# Nanobody variants against stage V sporulation protein S

The target is bacterial stage V sporulation protein S: MDLIKVSATSRTSAVAGAIAGIFRERQSVNVQAIGASAVNQAVKALALARNYLAEDGYDVVGIPEFVDVEIDGNIRTAIRITVVQR

The starting nanobody, numbered sequentially along its chain: QVQLQESGGGLVQAGGSLRLSCATSTHLSNLLAVAWFRQAPGKEREFVAVLFIGAGVTDYANSVKNRFTISRDNAKNTVYLQMNSLKPEDTAVYYCAARRKGGYYDFDESNYNWGQGTQVTVSS

The structures, and the effect of every swap, come from prediction rather than measurement.

## 1. F52→I

F52→I, in CDR2, is predicted to impair binding. In the parent, here the starting nanobody, the ring lies against A14, G17 and A18 of a target helix. Such small residues leave a shallow surface that a flat ring may cover better than a branched chain. The variant cannot be placed reliably on the target, so its own contacts are unknown.

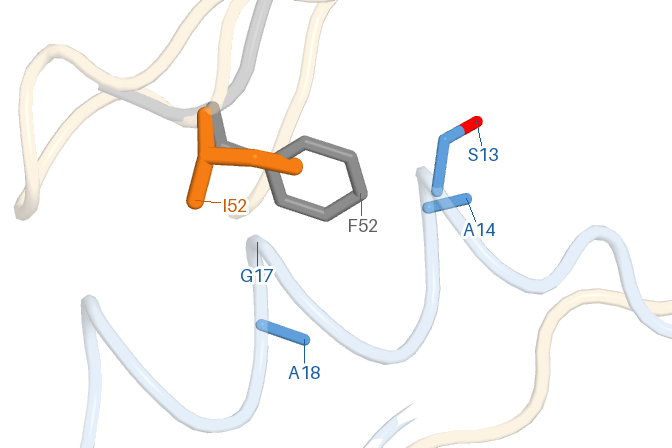
F52→I, with the old side chain in gray, the new one in orange, and target residues S13, A14, G17 and A18 in blue. Here and below, any dashes link polar atoms that lie close in one sampled model; the text follows the consensus of the predictions, so the two can differ.

## 2. F52→V + V57→I

With F52→V + V57→I, the nanobody is a far poorer predicted binder. Both positions are in CDR2, where the parent's V57 touches target G17 and Y52. Changing two side chains that meet the same glycine may upset the loop's fit, but there is no dependable model of the complex to check.

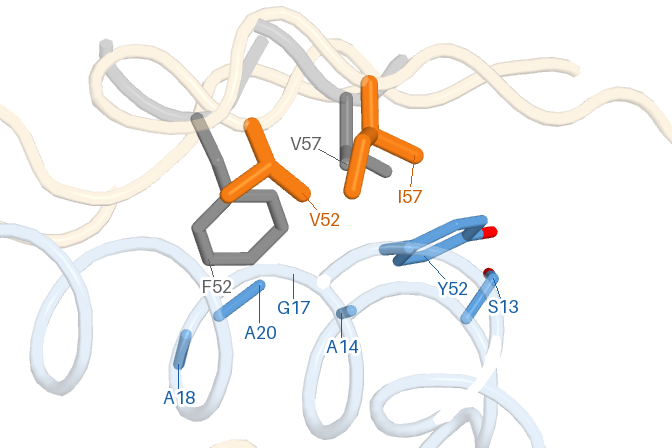
F52→V + V57→I, with target residues S13, A14, G17, A18, A20 and Y52.

## 3. F52→V

F52→V alone is predicted to be deleterious. The binding mode is again uncertain, and valine presumably cannot cover the helix as the ring does. The penalty is smaller than for the pair, suggesting that V57→I adds a cost in this background. The starting sequence remains the parent.

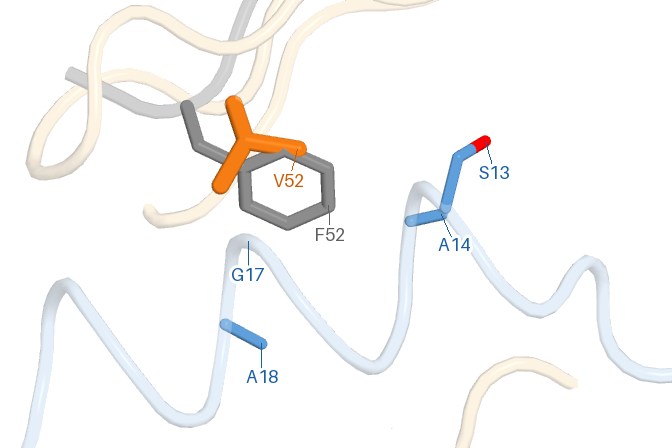
F52→V beside target residues S13, A14, G17 and A18.

## 4. F52→T + Y105→I

The pair F52→T + Y105→I is predicted to be neutral and is not kept. T52 still meets target A14 and G17, though not A18. In CDR3, I105 retains the contact with target I4 but loses those with D2 and I22. Its main-chain hydrogen bonds to target L3 and K5 survive, as they need no particular side chain.

Elsewhere, binder A55 trades target A20 and R24 for G17, and binder D106 picks up target K5. Gains may offset losses, but the two swaps cannot be judged separately.

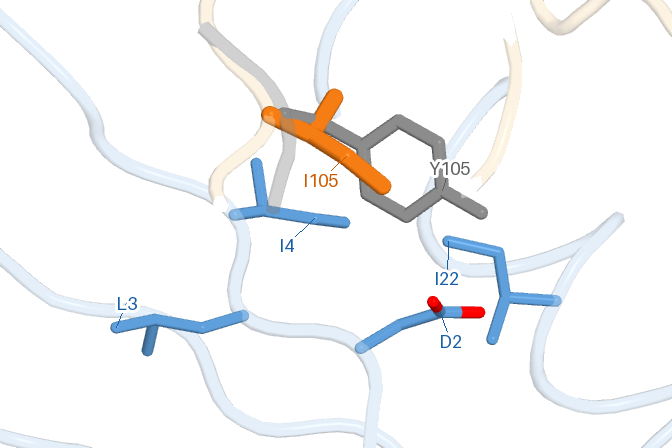
Y105→I, with target residues D2, L3, I4 and I22.

## 5. A33→L

A33→L, in CDR1, leaves predicted binding essentially unchanged. Neither alanine nor leucine makes a lasting contact with the target, so the added bulk seems tolerated but idle. The parent stays as it is.

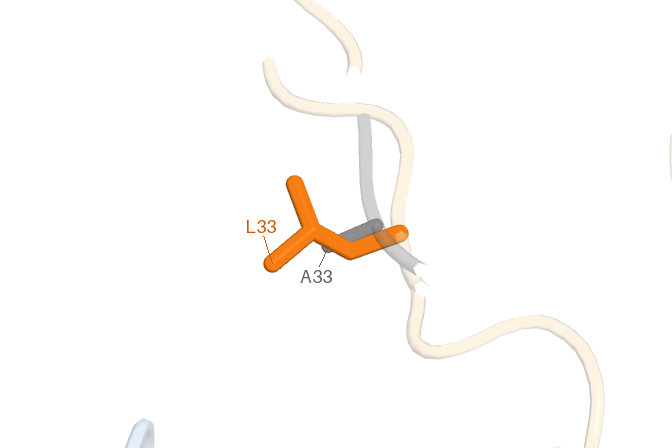
A33→L, with no target residue near enough to draw.

## 6. F52→V + R99→I

F52→V + R99→I is predicted to improve binding, and this variant becomes the parent. V52 touches only target G17, while binder V50 takes up A14. The backbone of binder F107 gains hydrogen bonds to target K5 and S10, although CDR2 loses G54's bond to target R24 and A55's contact with target A20.

Since F52→V alone is unfavorable, R99→I makes the difference. Yet neither residue at this CDR3 position steadily touches the target. The effect is probably indirect, perhaps through how CDR3 sits against the rest of the nanobody.

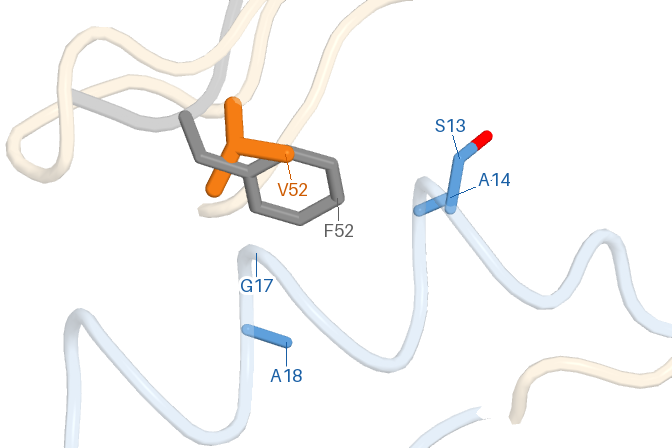
The F52→V swap of this pair, with target residues S13, A14, G17 and A18.

## 7. L32→I + V57→I

The variant L32→I + V57→I is a better predicted binder, and both swaps are carried forward. In CDR1, I32 rests on target A18 just as leucine does. I57 keeps target Y52 and gives up G17. These contacts do not explain the gain or say which swap supplies it. V57→I looks costly in variant 2, so its effect may depend on its surroundings.

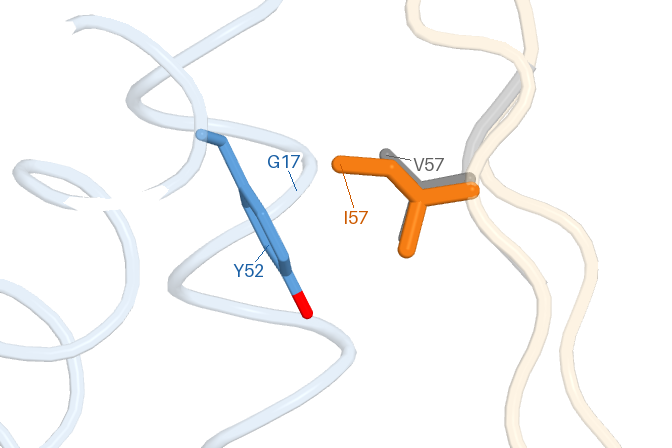
V57→I next to target residues G17 and Y52.

## 8. Y105→S

Y105→S is predicted to weaken binding. Serine preserves the main-chain bonds to target L3 and K5 but loses the ring's packing against D2, I4 and I22. Isoleucine, in variant 4, at least reaches I4. Backbone pairing thus appears to work best with some nonpolar bulk beside it, and tyrosine stays.

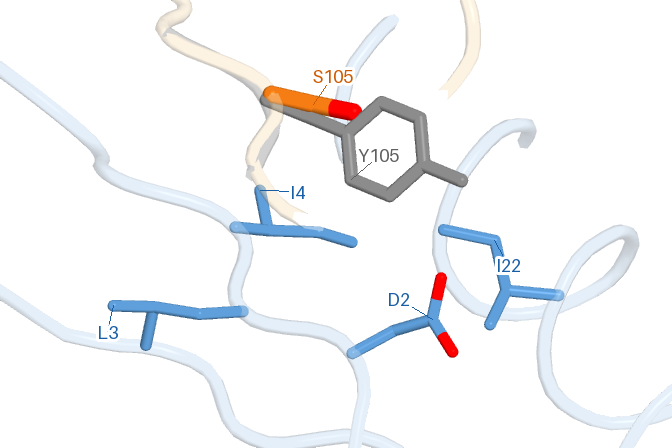
Y105→S among target residues D2, L3, I4 and I22.

## 9. I32→Q + Y104→R

Together, I32→Q + Y104→R are predicted to be strongly deleterious. In the parent, I32 covers target A18, and Y104 of CDR3 lies across L3 and K5 on a target strand. Both swaps put much more polar groups where packing seems to matter. The variant has no trustworthy docked arrangement, and either swap could be responsible.

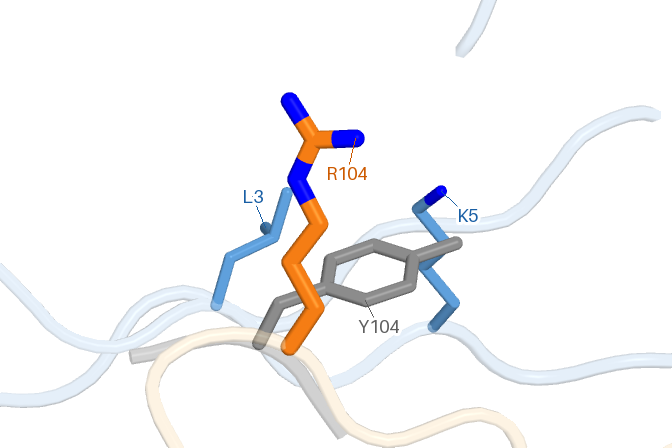
Y104→R, with target residues L3 and K5.

## 10. D59→T + G103→Q

The nanobody with D59→T + G103→Q is predicted to bind much more weakly. D59, in CDR2, forms a salt bridge with target R11 and a hydrogen bond with S13, whereas uncharged threonine only grazes target S13 and Y52. In CDR3, Q103 loses glycine's main-chain bond to target L3, possibly because the loop needs a conformation that glycine adopts most easily. A new salt bridge from binder E109 to target R11 does not compensate, and binder K101 loses its bridge to target E25.

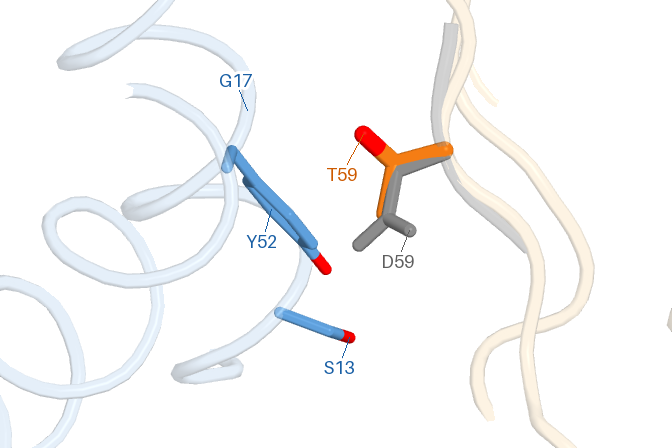
D59→T, with the old binder superposed on the new pose, near target residues S13, G17 and Y52.

## 11. A33→L

On the current parent, A33→L is predicted to be beneficial, and it is kept. Leucine now brushes target A14, where alanine has no lasting contact. Farther off, binder Y105 gains a hydrogen bond to target D2, and target R11 exchanges its links to binder D59 and Y60 for a salt bridge with E109.

The same swap is neutral in variant 5, so its value depends on the swaps adopted since. Perhaps removing the F52 ring leaves room near target A14 for the leucine.

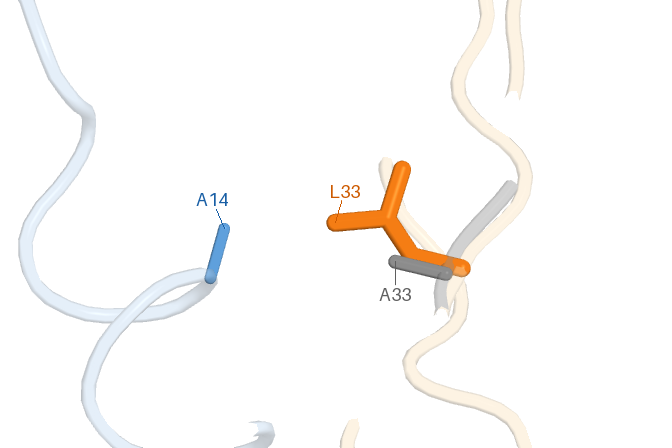
A33→L beside target residue A14.

## 12. D108→S

D108→S, in CDR3, gives a poorer predicted binder. Aspartate sits against S7 in a target loop, while serine only skims target K5, S7 and S10. The neighboring E109 also loses its salt bridge to target R11, suggesting that D108 helps position this stretch of CDR3.

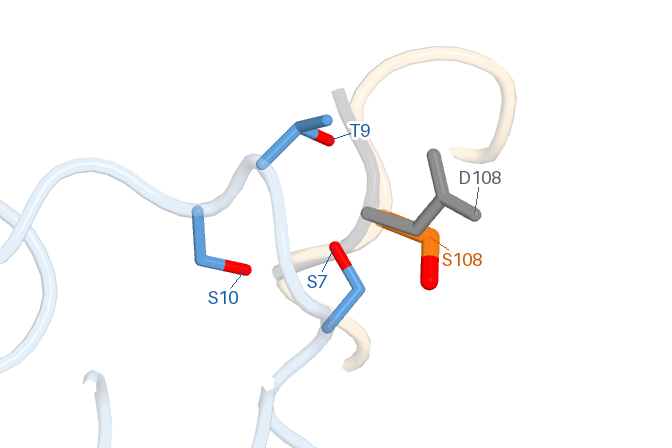
D108→S, with target residues S7, T9 and S10.

## 13. I57→L

I57→L is predicted to be neutral, so the parent keeps isoleucine. Both isomers lean on target Y52, whose ring seems indifferent to where an aliphatic partner of this size branches.

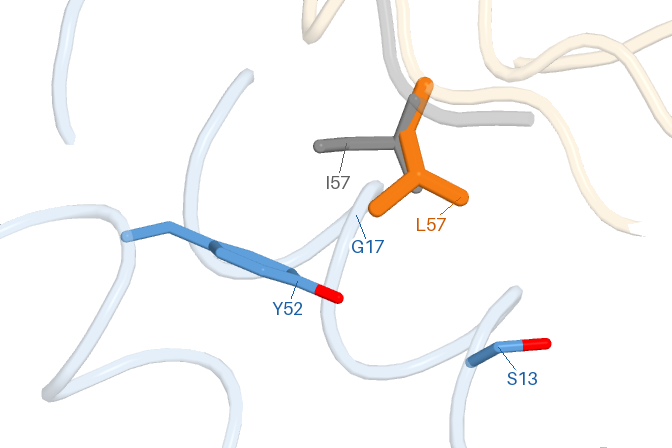
I57→L near target residues S13, G17 and Y52.

## 14. K101→R + E109→L

The CDR3 pair K101→R + E109→L is predicted to impair binding severely. Arginine maintains lysine's salt bridge to target E25. Leucine cannot pair with the charge of target R11 and settles against T9 instead. Binder Y105 also loses its hydrogen bond to target D2, and binder A55 leaves target G17. The missing salt bridge is a plausible cause, though neither swap is tested alone.

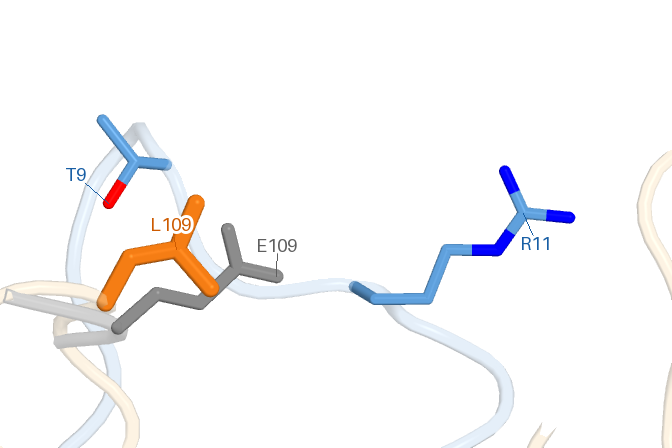
E109→L, with target residues T9 and R11.

## 15. D59→N + F107→L

D59→N + F107→L yields a much poorer predicted binder. F107, in CDR3, spans target I4 on the strand and A14, V15 and A18 on the helix. The smaller leucine retains the backbone bonds and reaches I4 and V15, but misses both alanines. Meanwhile, N59 hydrogen-bonds to target Y52 in place of S13. The thinner hydrophobic packing, the redirected polar contact, or both could account for the drop.

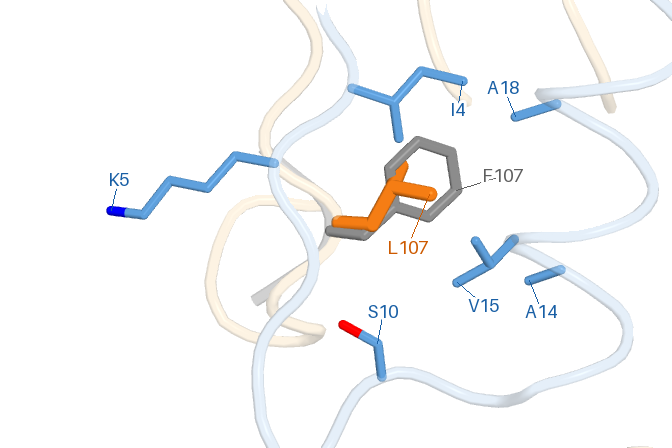
F107→L among target residues I4, K5, S10, A14, V15 and A18.

## 16. G103→D + Y105→F

With G103→D + Y105→F, predicted binding is far weaker. Phenylalanine reproduces tyrosine's packing and backbone bonds but lacks the hydroxyl, and the hydrogen bond to target D2 goes. D103 loses the main-chain bond to target L3, and binder D106 loses a salt bridge to target K5. Both replacements of G103 break the same backbone bond, which hints at a need for glycine, although each comes with a second swap.

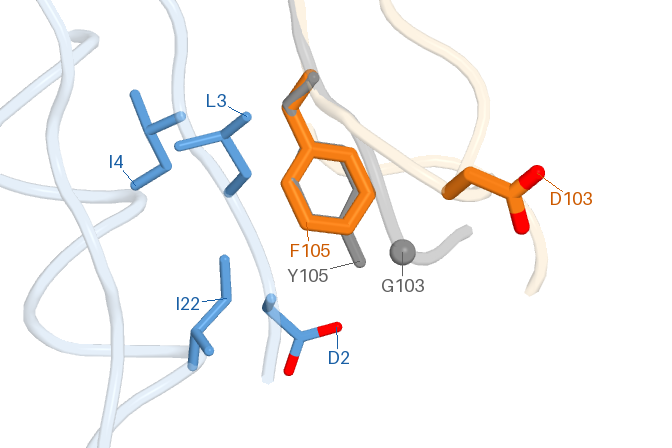
G103→D + Y105→F, with target residues D2, L3, I4 and I22.

## The best design and what the target wants

Variant 11 is the best design overall and a far better predicted binder than the start, with a confidently modelled interface. It carries L32→I + A33→L + F52→V + V57→I + R99→I.

Its sequence is: QVQLQESGGGLVQAGGSLRLSCATSTHLSNLILVAWFRQAPGKEREFVAVLVIGAGITDYANSVKNRFTISRDNAKNTVYLQMNSLKPEDTAVYYCAAIRKGGYYDFDESNYNWGQGTQVTVSS

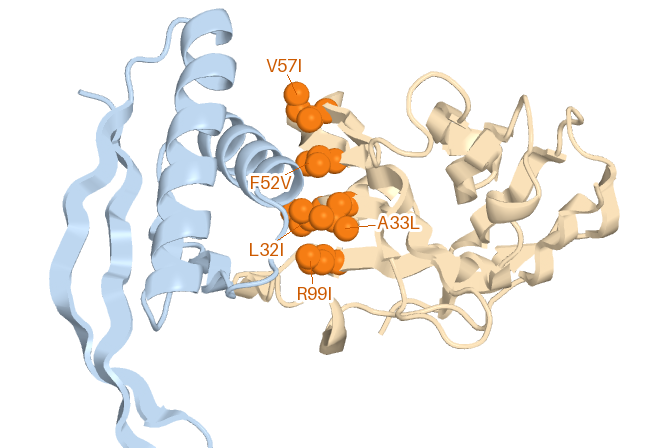
The final complex, with the target in pale blue, the binder in pale orange, and side chains that differ from the start as orange spheres.

The predictions favor a CDR3 whose backbone pairs with target L3 and K5 through G103, Y105 and F107. Glycine appears to suit position 103, and aromatic rings positions 104, 105 and 107, the last two bridging the target's strand and helix. Around this core they favor complementary polar groups: binder K101, D106 and E109 opposite target E25, K5 and R11, and binder D59 and D108 against target S13 and S7. Framework F47 also rests on target R11.

Toward the target's helices, they favor aliphatic side chains at binder positions 32, 33, 52 and 57, with isoleucine or leucine serving equally at 57. These choices are coupled: valine at 52 is favored only alongside I99, and leucine at 33 only after the other swaps.

They argue against shrinking F52 in isolation or trimming Y105 or D108 to serine. On the less direct evidence of paired swaps, they also disfavor replacing G103, removing the rings at 104 or 107, making position 32 polar, or neutralizing D59 or E109.